Reading a repair protein's surface: steps in a computed binder design

Trp7 of the target is a broad aromatic side chain on a strand, and it gives a small helical protein something greasy to rest against. Ile5, Tyr20 and Ile22 extend that patch, Glu30 adds a negative charge, and the loop from Ala68 to Thr72 offers mostly small residues and exposed backbone. The target is methylated-DNA--protein-cysteine methyltransferase from Alphaproteobacteria, a DNA repair protein. The structures and outcomes here are all computed predictions; nothing has been measured in an assay.

Target sequence: MNVCITWFSLPSPVGVLTVYAINNALSALEWGRAPKCKKKPAKVLSGAYEQLEAYFTHKRRHFDLNLAPAGTQFQISVWKAIDKVPYGETRTYGYIAKKLKSSARAVGTACAYNPLPIIIPCHRILGSGGQMTGYSGGAGVETKAQLLHLEGVNLV

The binder is a 79-residue minibinder whose helices 1 and 2 carry most of the contacts.

Starting binder sequence: EEPEPIVVDPDYDDAEALIEILERLVQRLRRIRRGGRRNDNVDEQIELLLEVAREVAENHPEAREAAEELMRRLEEARR

Modelled complex:
Amino acid sequence: MNVCITWFSLPSPVGVLTVYAINNALSALEWGRAPKCKKKPAKVLSGAYEQLEAYFTHKRRHFDLNLAPAGTQFQISVWKAIDKVPYGETRTYGYIAKKLKSSARAVGTACAYNPLPIIIPCHRILGSGGQMTGYSGGAGVETKAQLLHLEGVNLV
Amino acid sequence: EEPEPIVVDPDYDDAEALIEILERLVQRLRRIRRGGRRNDNVDEQIELLLEVAREVAENHPEAREAAEELMRRLEEARR
């Protein structure tokens, strides 16, 4: 069975995004343009393109896509918990940590390793008191603030 | 406004672009495995990327050296 990697780049309000699929599952989303993919895109990529466009134009609030993020068991558990945080809401790292019987620091590290930012909404996780303590995507904390503002979350 | 559909030439394969994409994905996997962490679901993705890199090395002489370096990095991460 042959493995196929396909991708696309999408301009967005938070910069150019490149989304990758291995076979028919999303594996990563990164900031920055990639060379044009010459292969026929996986069906999941066509879905990702449409859903990201709809997200940035306020027509969609959640993603329904086949994801295959690589990570440790703990990282995957954090990302699954984060995925349950609704559009326009936030939770603290401590809240997630409590659900997973872990620490806020460990959750924060797992968030930094999120391979599918935006789609797995780690921008919705804040420090205690509503602090934006970090973001590994785009322009860092500025991009996190932009995504939250897009979702109607007003931060100081 | 309507998003434009993704247009791809199915009969063309750009080894240089694929090497760049592989480099990005390999770097991500290596970050996960930094420090000799115990097993996870990363092994499945490593095997998939090794298959792609091997195909590039075998079928694209111009990219063979880069593909073989990526295979070496993936093998290190697998351990």

Each step tests a pair of edits on the parent sequence, meaning the best design so far. A pair that improves the prediction becomes part of the parent; any other pair is dropped.

Step 1 puts phenylalanine in place of Glu20 and glutamate in place of Asp40. On the binder, Glu20 in helix 1 rests against target Pro35, and Asp40 in helix 2 against target Thr72. True or false: compared with the parent sequence, this pair changes predicted binding very little?
Result: False; predicted binding deteriorates, and the parent stays. Phe20 reaches Ala34 and Pro35, but Glu40 has no steady contact, and binder Ala17 and Asn41 each lose a contact with the target. The added aromatic surface probably doesn't repay those losses, though the two edits can't be separated.

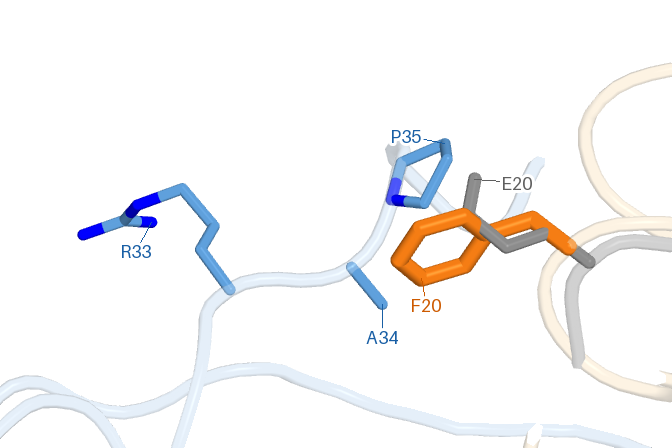
Phenylalanine in place of Glu20 (new side chain orange, old one gray), with target Arg33, Ala34 and Pro35 in blue. Only one of the repeated predictions is pictured each time, with dashes for its possible hydrogen bonds; some don't hold up in repeat predictions, and the text doesn't count them.

Step 2 puts lysine in place of both Asp9 and Arg28. Asp9, in a binder loop, makes a backbone-to-backbone hydrogen bond with target Lys38. Arg28, in helix 1, lies against Ala28 and Pro115 and forms a salt bridge with Glu30. What is the predicted consequence for target engagement?
Result: Probably no change in engagement, so the parent stays. Lys9 loses the backbone bond, while Lys28 keeps the salt bridge with Glu30. Keeping the positive charge at 28 is a likely reason the pair is tolerated.

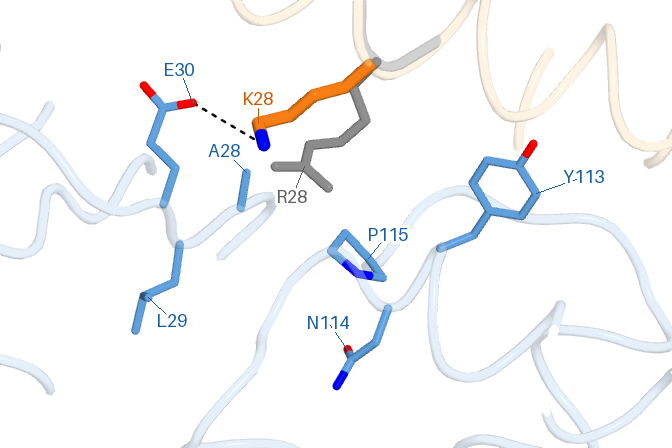
Lysine in place of Arg28, with target Ala28, Leu29, Glu30, Tyr113, Asn114 and Pro115.

Step 3 puts isoleucine in place of Val8 and alanine in place of Leu22. Val8, in a binder loop, lies along target Lys38, Lys39 and Lys40; Leu22, in helix 1, only grazes Ile5. In which direction does predicted binding move?
Result: Downward; predicted binding deteriorates, and the pair is dropped. Ile8 now meets Cys37, as does binder Ile6, and Ala22 touches nothing steadily. The smaller alanine offers less greasy surface near Ile5, which may contribute.

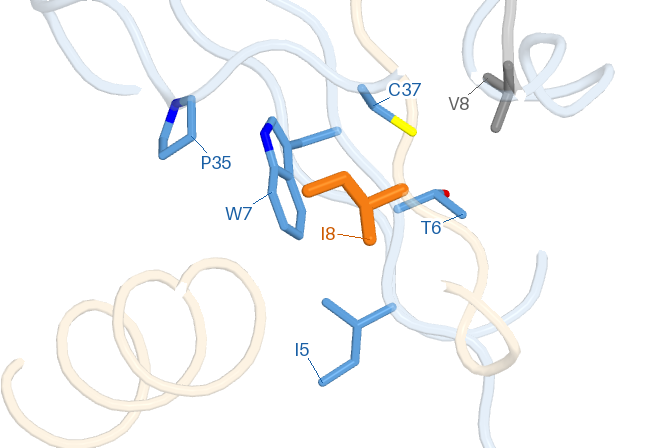
Isoleucine in place of Val8, with the old binder laid onto the new pose and target Ile5, Thr6, Trp7, Pro35 and Cys37 drawn.

Step 4 puts phenylalanine in place of Asp9 and leucine in place of Ile21. Asp9 has its backbone bond with Lys38, and Ile21, in helix 1, rests on target Trp7 and Tyr20. True or false: this pair leaves predicted binding about where it is in the parent sequence?
Result: False; the prediction is for weaker binding, and the parent is unchanged. Leu21 still covers Trp7 and Tyr20, but Phe9 has no steady contact and binder Leu25 loses its hold on Ile5. Leucine's different shape may disturb the packing around it, but the contacts don't settle which edit matters.

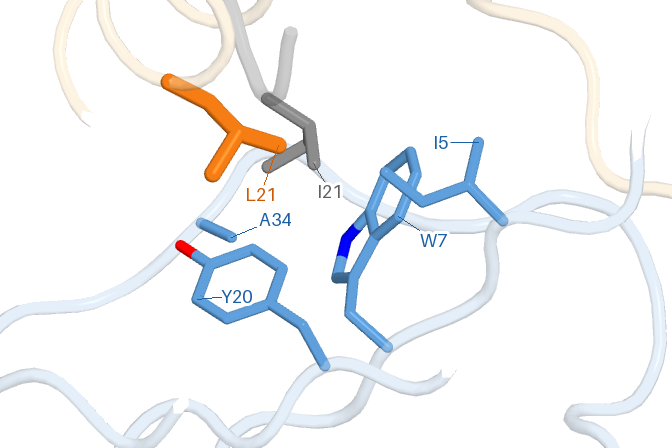
Leucine in place of Ile21, with target Ile5, Trp7, Tyr20 and Ala34.

Step 5 puts phenylalanine in place of Leu29 and serine in place of Ile32. Leu29, in helix 1, scarcely meets target Ala70, while Ile32, in the following loop, sits against Ala70 and Gly71. What follows for target engagement?
Result: Probably weaker engagement, so neither edit is kept. Phe29 gains packing on Ala70, yet Ser32 makes only glancing contact with Ala70, Gly71, Thr72 and Gln75. Serine is small and polar, so it probably gives up greasy contact that isoleucine supplies.

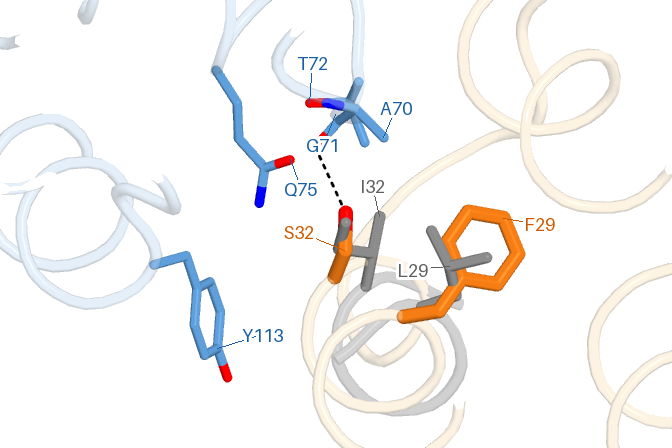
Serine in place of Ile32 and phenylalanine in place of Leu29, with target Ala70, Gly71, Thr72, Gln75 and Tyr113.

Step 6 puts phenylalanine in place of Val8 and lysine in place of Leu25. Val8 lies along the three target lysines, 38 to 40, and Leu25, in helix 1, is pressed against Ile5 and Tyr20. Which way does predicted binding go?
Result: Sharply downward, and the parent stays. The model finds no placement it trusts, so there are no new contacts to read. A charged lysine is a poor match for the greasy surroundings of Leu25, which is a plausible cause, although Phe8 is not excluded.

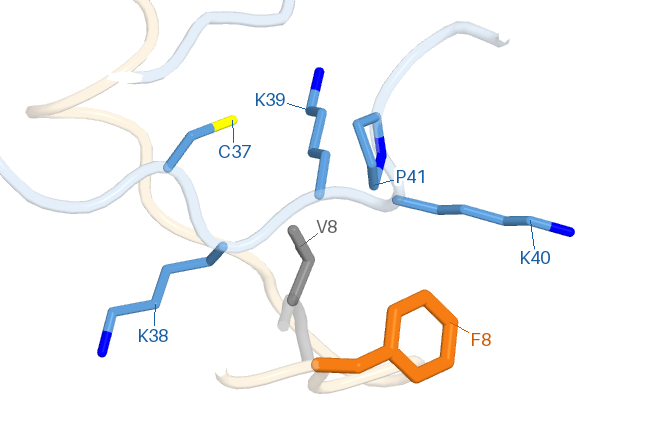
Phenylalanine in place of Val8, laid onto the earlier design's pose, with target Cys37, Lys38, Lys39, Lys40 and Pro41.

Step 7 puts tyrosine in place of both Arg24 and Leu25. Arg24, in helix 1, hydrogen-bonds to target Tyr20, and Leu25 rests on Ile5 and Tyr20. True or false: predicted binding hardly changes?
Result: False; it deteriorates by a large margin, and the pair is discarded. Again no reliable placement emerges. The edits remove a positive charge and swap a compact greasy side chain for a bulkier one with a polar group; either could be responsible.

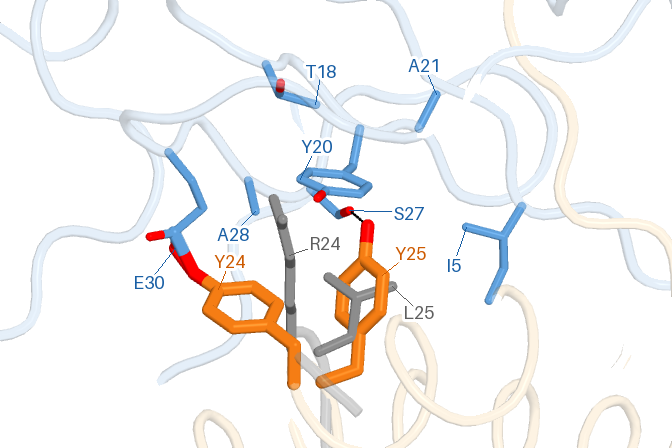
Tyrosine in place of Arg24 and of Leu25, with target Ile5, Thr18, Tyr20, Ala21, Ser27, Ala28 and Glu30.

Step 8 puts isoleucine in place of Leu18 and histidine in place of Asn41. Leu18, in helix 1, rests on Trp7. Asn41, in helix 2, lies against Ile76, its side chain bonds to the backbone of Pro69 and Gly71, and its own backbone bonds with that of Gly71. What is the likely effect on engagement?
Result: Probably no change in engagement, and the parent carries on. Ile18 still covers Trp7, as expected of a similar greasy residue. His41 packs against Ala68, Pro69 and Ala70 without the old bonds, and the pose shifts, bringing binder Asp9 into a salt bridge with Lys39. These gains may offset the losses.

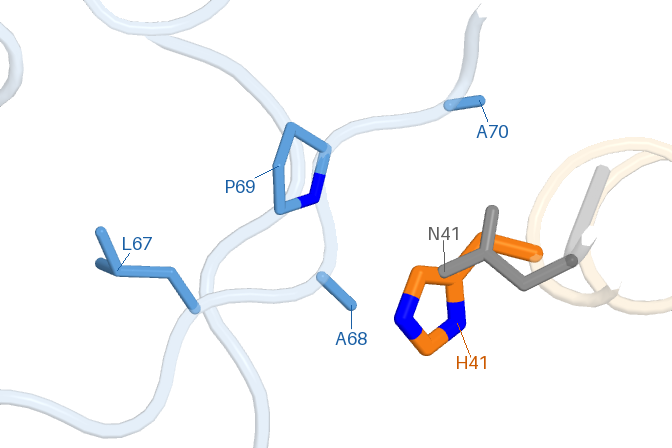
Histidine in place of Asn41, with the old binder laid onto the new pose and target Leu67, Ala68, Pro69 and Ala70 drawn.

Step 9 puts asparagine in place of Val7 and leucine in place of Ala17. Val7, in a binder loop, has no steady contact; Ala17, in helix 1, touches Pro35. In which direction does the prediction move?
Result: Downward; binding is predicted to be worse, and the parent stays. Leu17 reaches both Trp7 and Pro35, but binder Glu20 loses Pro35. The larger leucine may crowd its neighbor, though the asparagine edit could also contribute.

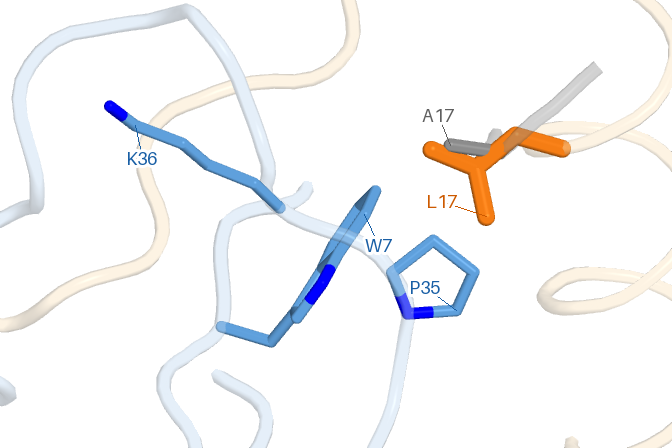
Leucine in place of Ala17, with target Trp7, Pro35 and Lys36.

Step 10 puts tyrosine in place of Glu4 and glutamine in place of Arg24. Glu4, in a binder loop, has no steady contact, while Arg24 bonds to Tyr20. True or false: the pair makes little difference to predicted binding?
Result: False; predicted binding falls severely, and the edits are not adopted. The model offers no dependable placement. Glutamine is polar but lacks arginine's positive charge, a likely handicap with Glu30 nearby, though Tyr4 comes along with it.

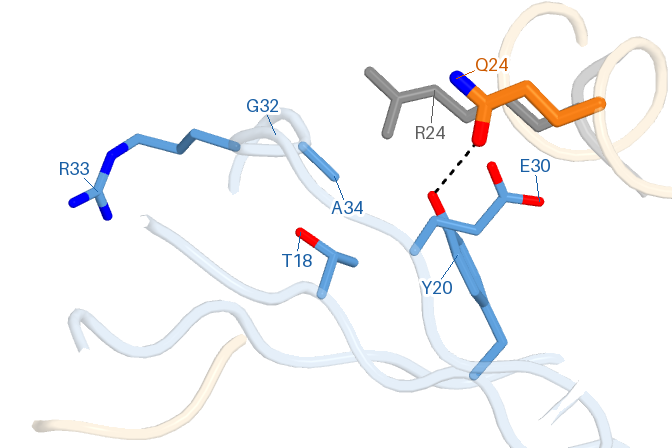
Glutamine in place of Arg24, with target Thr18, Tyr20, Glu30, Gly32, Arg33 and Ala34.

Step 11 puts aspartate in place of Val7 and valine in place of Ile21. Val7 has no steady contact, and Ile21 rests on Trp7 and Tyr20. What does the pair do to target engagement?
Result: Probably stronger engagement, and both edits enter the parent sequence. Val21 covers the same Trp7 and Tyr20, and Asp7 still touches nothing steadily. The contacts therefore don't explain the gain; the smaller valine may simply fit better there.

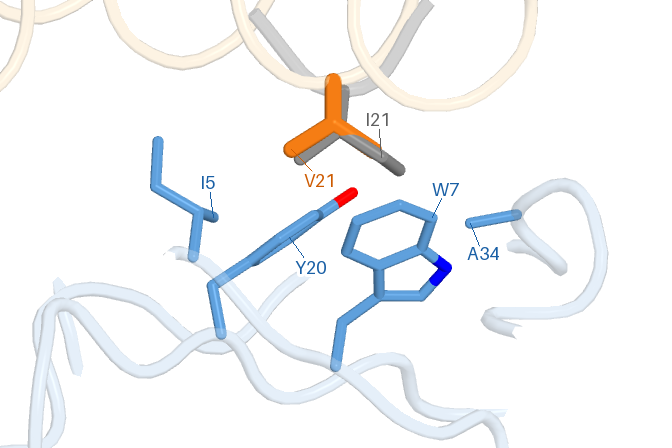
Valine in place of Ile21, with target Ile5, Trp7, Tyr20 and Ala34.

Step 12 puts leucine in place of Asp40 and isoleucine in place of Leu49. In the updated parent, Asp40 has no steady contact, and Leu49, in helix 2, lightly brushes Ile5 and Ile22. Which way does predicted binding move?
Result: Strongly downward, and the parent is kept. Leu40 packs against Gln73 and Ile76 and gains a backbone bond with Gly71, but Ala17 loses Trp7 and Leu25 loses Ile5. Losing greasy contacts on helix 1 may matter, yet the contact changes don't account for so large a drop.

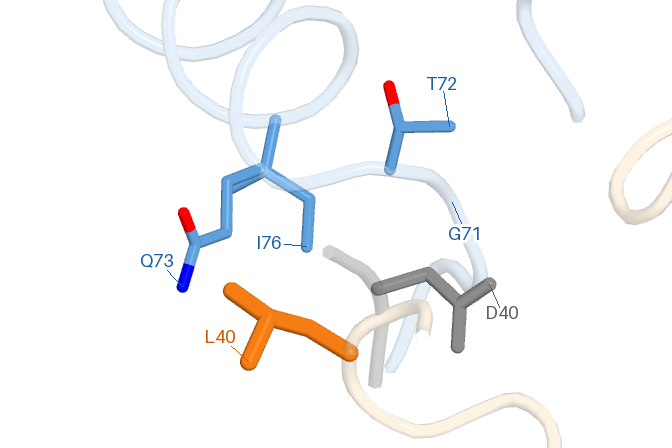
Leucine in place of Asp40, with target Gly71, Thr72, Gln73 and Ile76.

Step 13 puts glycine in place of Glu4 and tyrosine in place of Val42. Glu4 touches nothing steadily, and Val42, in helix 2, makes only light contact with Ala70 and Gly71. True or false: predicted binding stays about the same?
Result: False; predicted binding improves, and both edits join the parent. Tyr42 packs firmly on Ala70. Nearby, Asn39 gains a side-chain bond to the backbone of Pro69 and a backbone bond with Gly71, and Arg37 gains a backbone bond with Gln73. Tyrosine's larger aromatic surface plausibly helps, though Gly4 arrives with it.

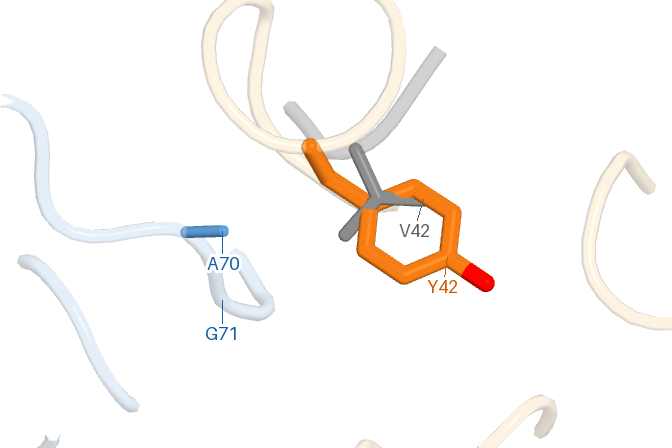
Tyrosine in place of Val42, with target Ala70 and Gly71.

Step 14 puts glutamine in place of Arg37 and aspartate in place of Glu55. Arg37, in the loop between the helices, packs on Gln73 and shares a backbone bond with it; Glu55, in helix 2, rests against Met1. What is the predicted consequence?
Result: Probably no change in engagement, so the parent stands. Both new residues keep the old contacts. Each edit preserves polarity, which probably explains the tolerance.

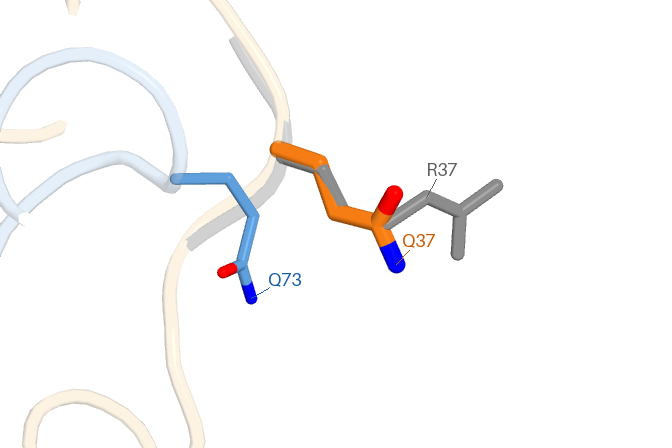
Glutamine in place of Arg37, with target Gln73.

Step 15 puts aspartate in place of Glu2 and arginine in place of Ile32. Glu2 has no steady contact; Ile32 packs on Ala70 and Gly71. In which direction does predicted binding change?
Result: Downward; it deteriorates, and the pair is left out. Arg32 bonds through its side chain to the backbone of Ala70 and Tyr113 and lies against Pro115, but Ala17 loses Trp7 and Asn41 loses its packing on Pro69. New polar bonds apparently don't replace isoleucine's greasy contact.

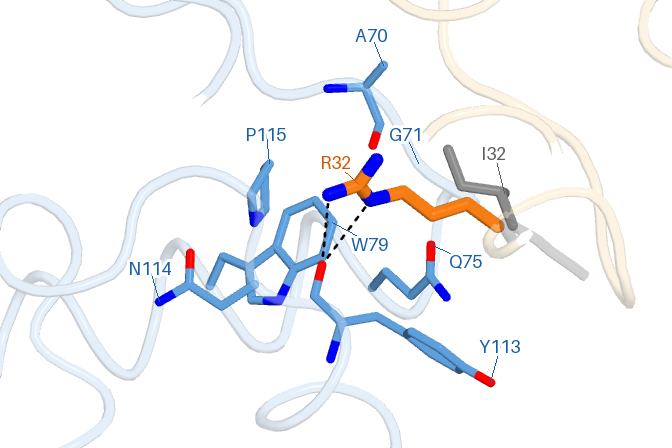
Arginine in place of Ile32, with target Ala70, Gly71, Gln75, Trp79, Tyr113, Asn114 and Pro115.

Step 16 puts phenylalanine in place of Arg37 and isoleucine in place of Glu55. Arg37 has its packing and backbone bond at Gln73, and Glu55 its contact with Met1. True or false: the pair is nearly neutral for predicted binding?
Result: False; binding is predicted to be far worse, and the parent is retained. Phe37 keeps only the backbone bond, Ile55 loses Met1, and Ala17 loses Trp7. Swapping two polar residues for greasy ones is the likely problem, but the share of each is unknown.

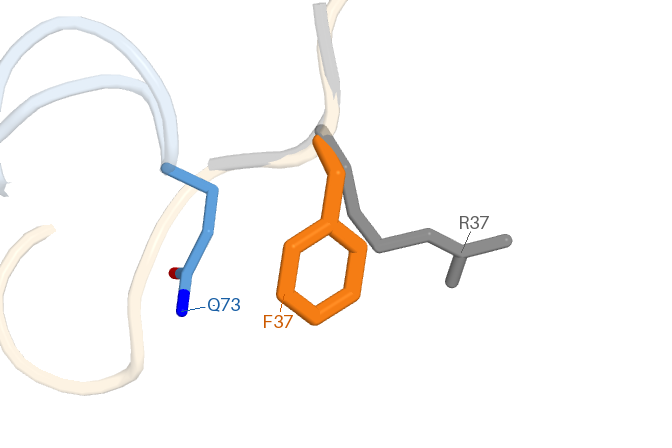
Phenylalanine in place of Arg37, with target Gln73.

Step 17 puts glutamine in place of Arg28 and lysine in place of Asn39. Arg28 has its salt bridge with Glu30 and packs on Ala28 and Pro115. Asn39 lies against Ile76, bonds through its side chain to the backbone of Pro69 and Gly71, and shares a backbone bond with Gly71. What happens to engagement?
Result: Probably much weaker engagement, and the parent is unchanged. Gln28 touches only Pro115, and Lys39 has no steady contact. Gln28 can't form a salt bridge with Glu30, and the bonds of Asn39 vanish too, so both edits are suspects.

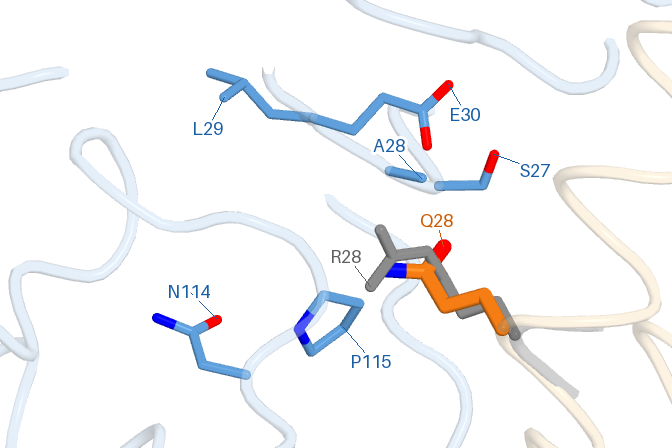
Glutamine in place of Arg28, with target Ser27, Ala28, Leu29, Glu30, Asn114 and Pro115.

The best design is therefore the parent from step 13. It differs from the start by glycine at 4, aspartate at 7, valine at 21 and tyrosine at 42, and it is predicted to bind far better than the start.

Final binder sequence: EEPGPIDVDPDYDDAEALIEVLERLVQRLRRIRRGGRRNDNYDEQIELLLEVAREVAENHPEAREAAEELMRRLEEARR

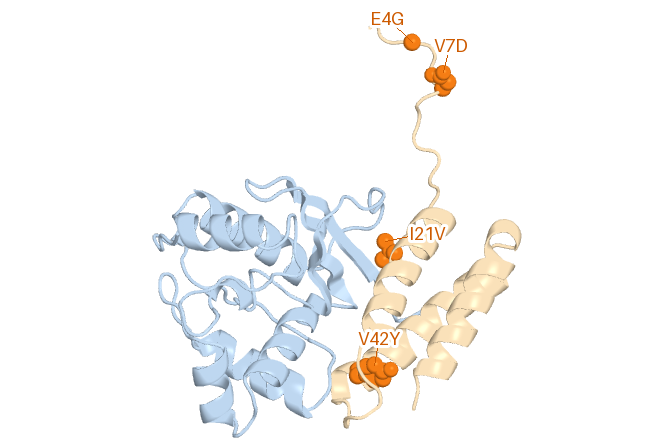
The whole final complex, target pale blue and binder pale orange, with the side chains that differ from the start as orange spheres.

What does this target want from a binder? On helix 1, the predictions favor greasy side chains facing Ile5, Trp7 and Tyr20: leucine at 25, where lysine and tyrosine both come with severe losses, and valine at 21, ahead of isoleucine and leucine as far as paired edits can show. Leucine or isoleucine seems to serve at 18, and alanine at 17 looks safer than leucine. Positive charge belongs near Glu30: arginine at 24, and arginine or lysine at 28. Around the loop from Ala68 to Gln73, the predictions favor isoleucine at 32, asparagine at 39, tyrosine at 42, and a polar residue at 37. Position 41 accepts asparagine or histidine. What to avoid, on these predictions, is a charge in the greasy patch, the loss of positive charge beside Glu30, and greasy replacements at 37 and 55. Because every step pairs two edits, each of these lessons is a lead to test singly, not a settled rule.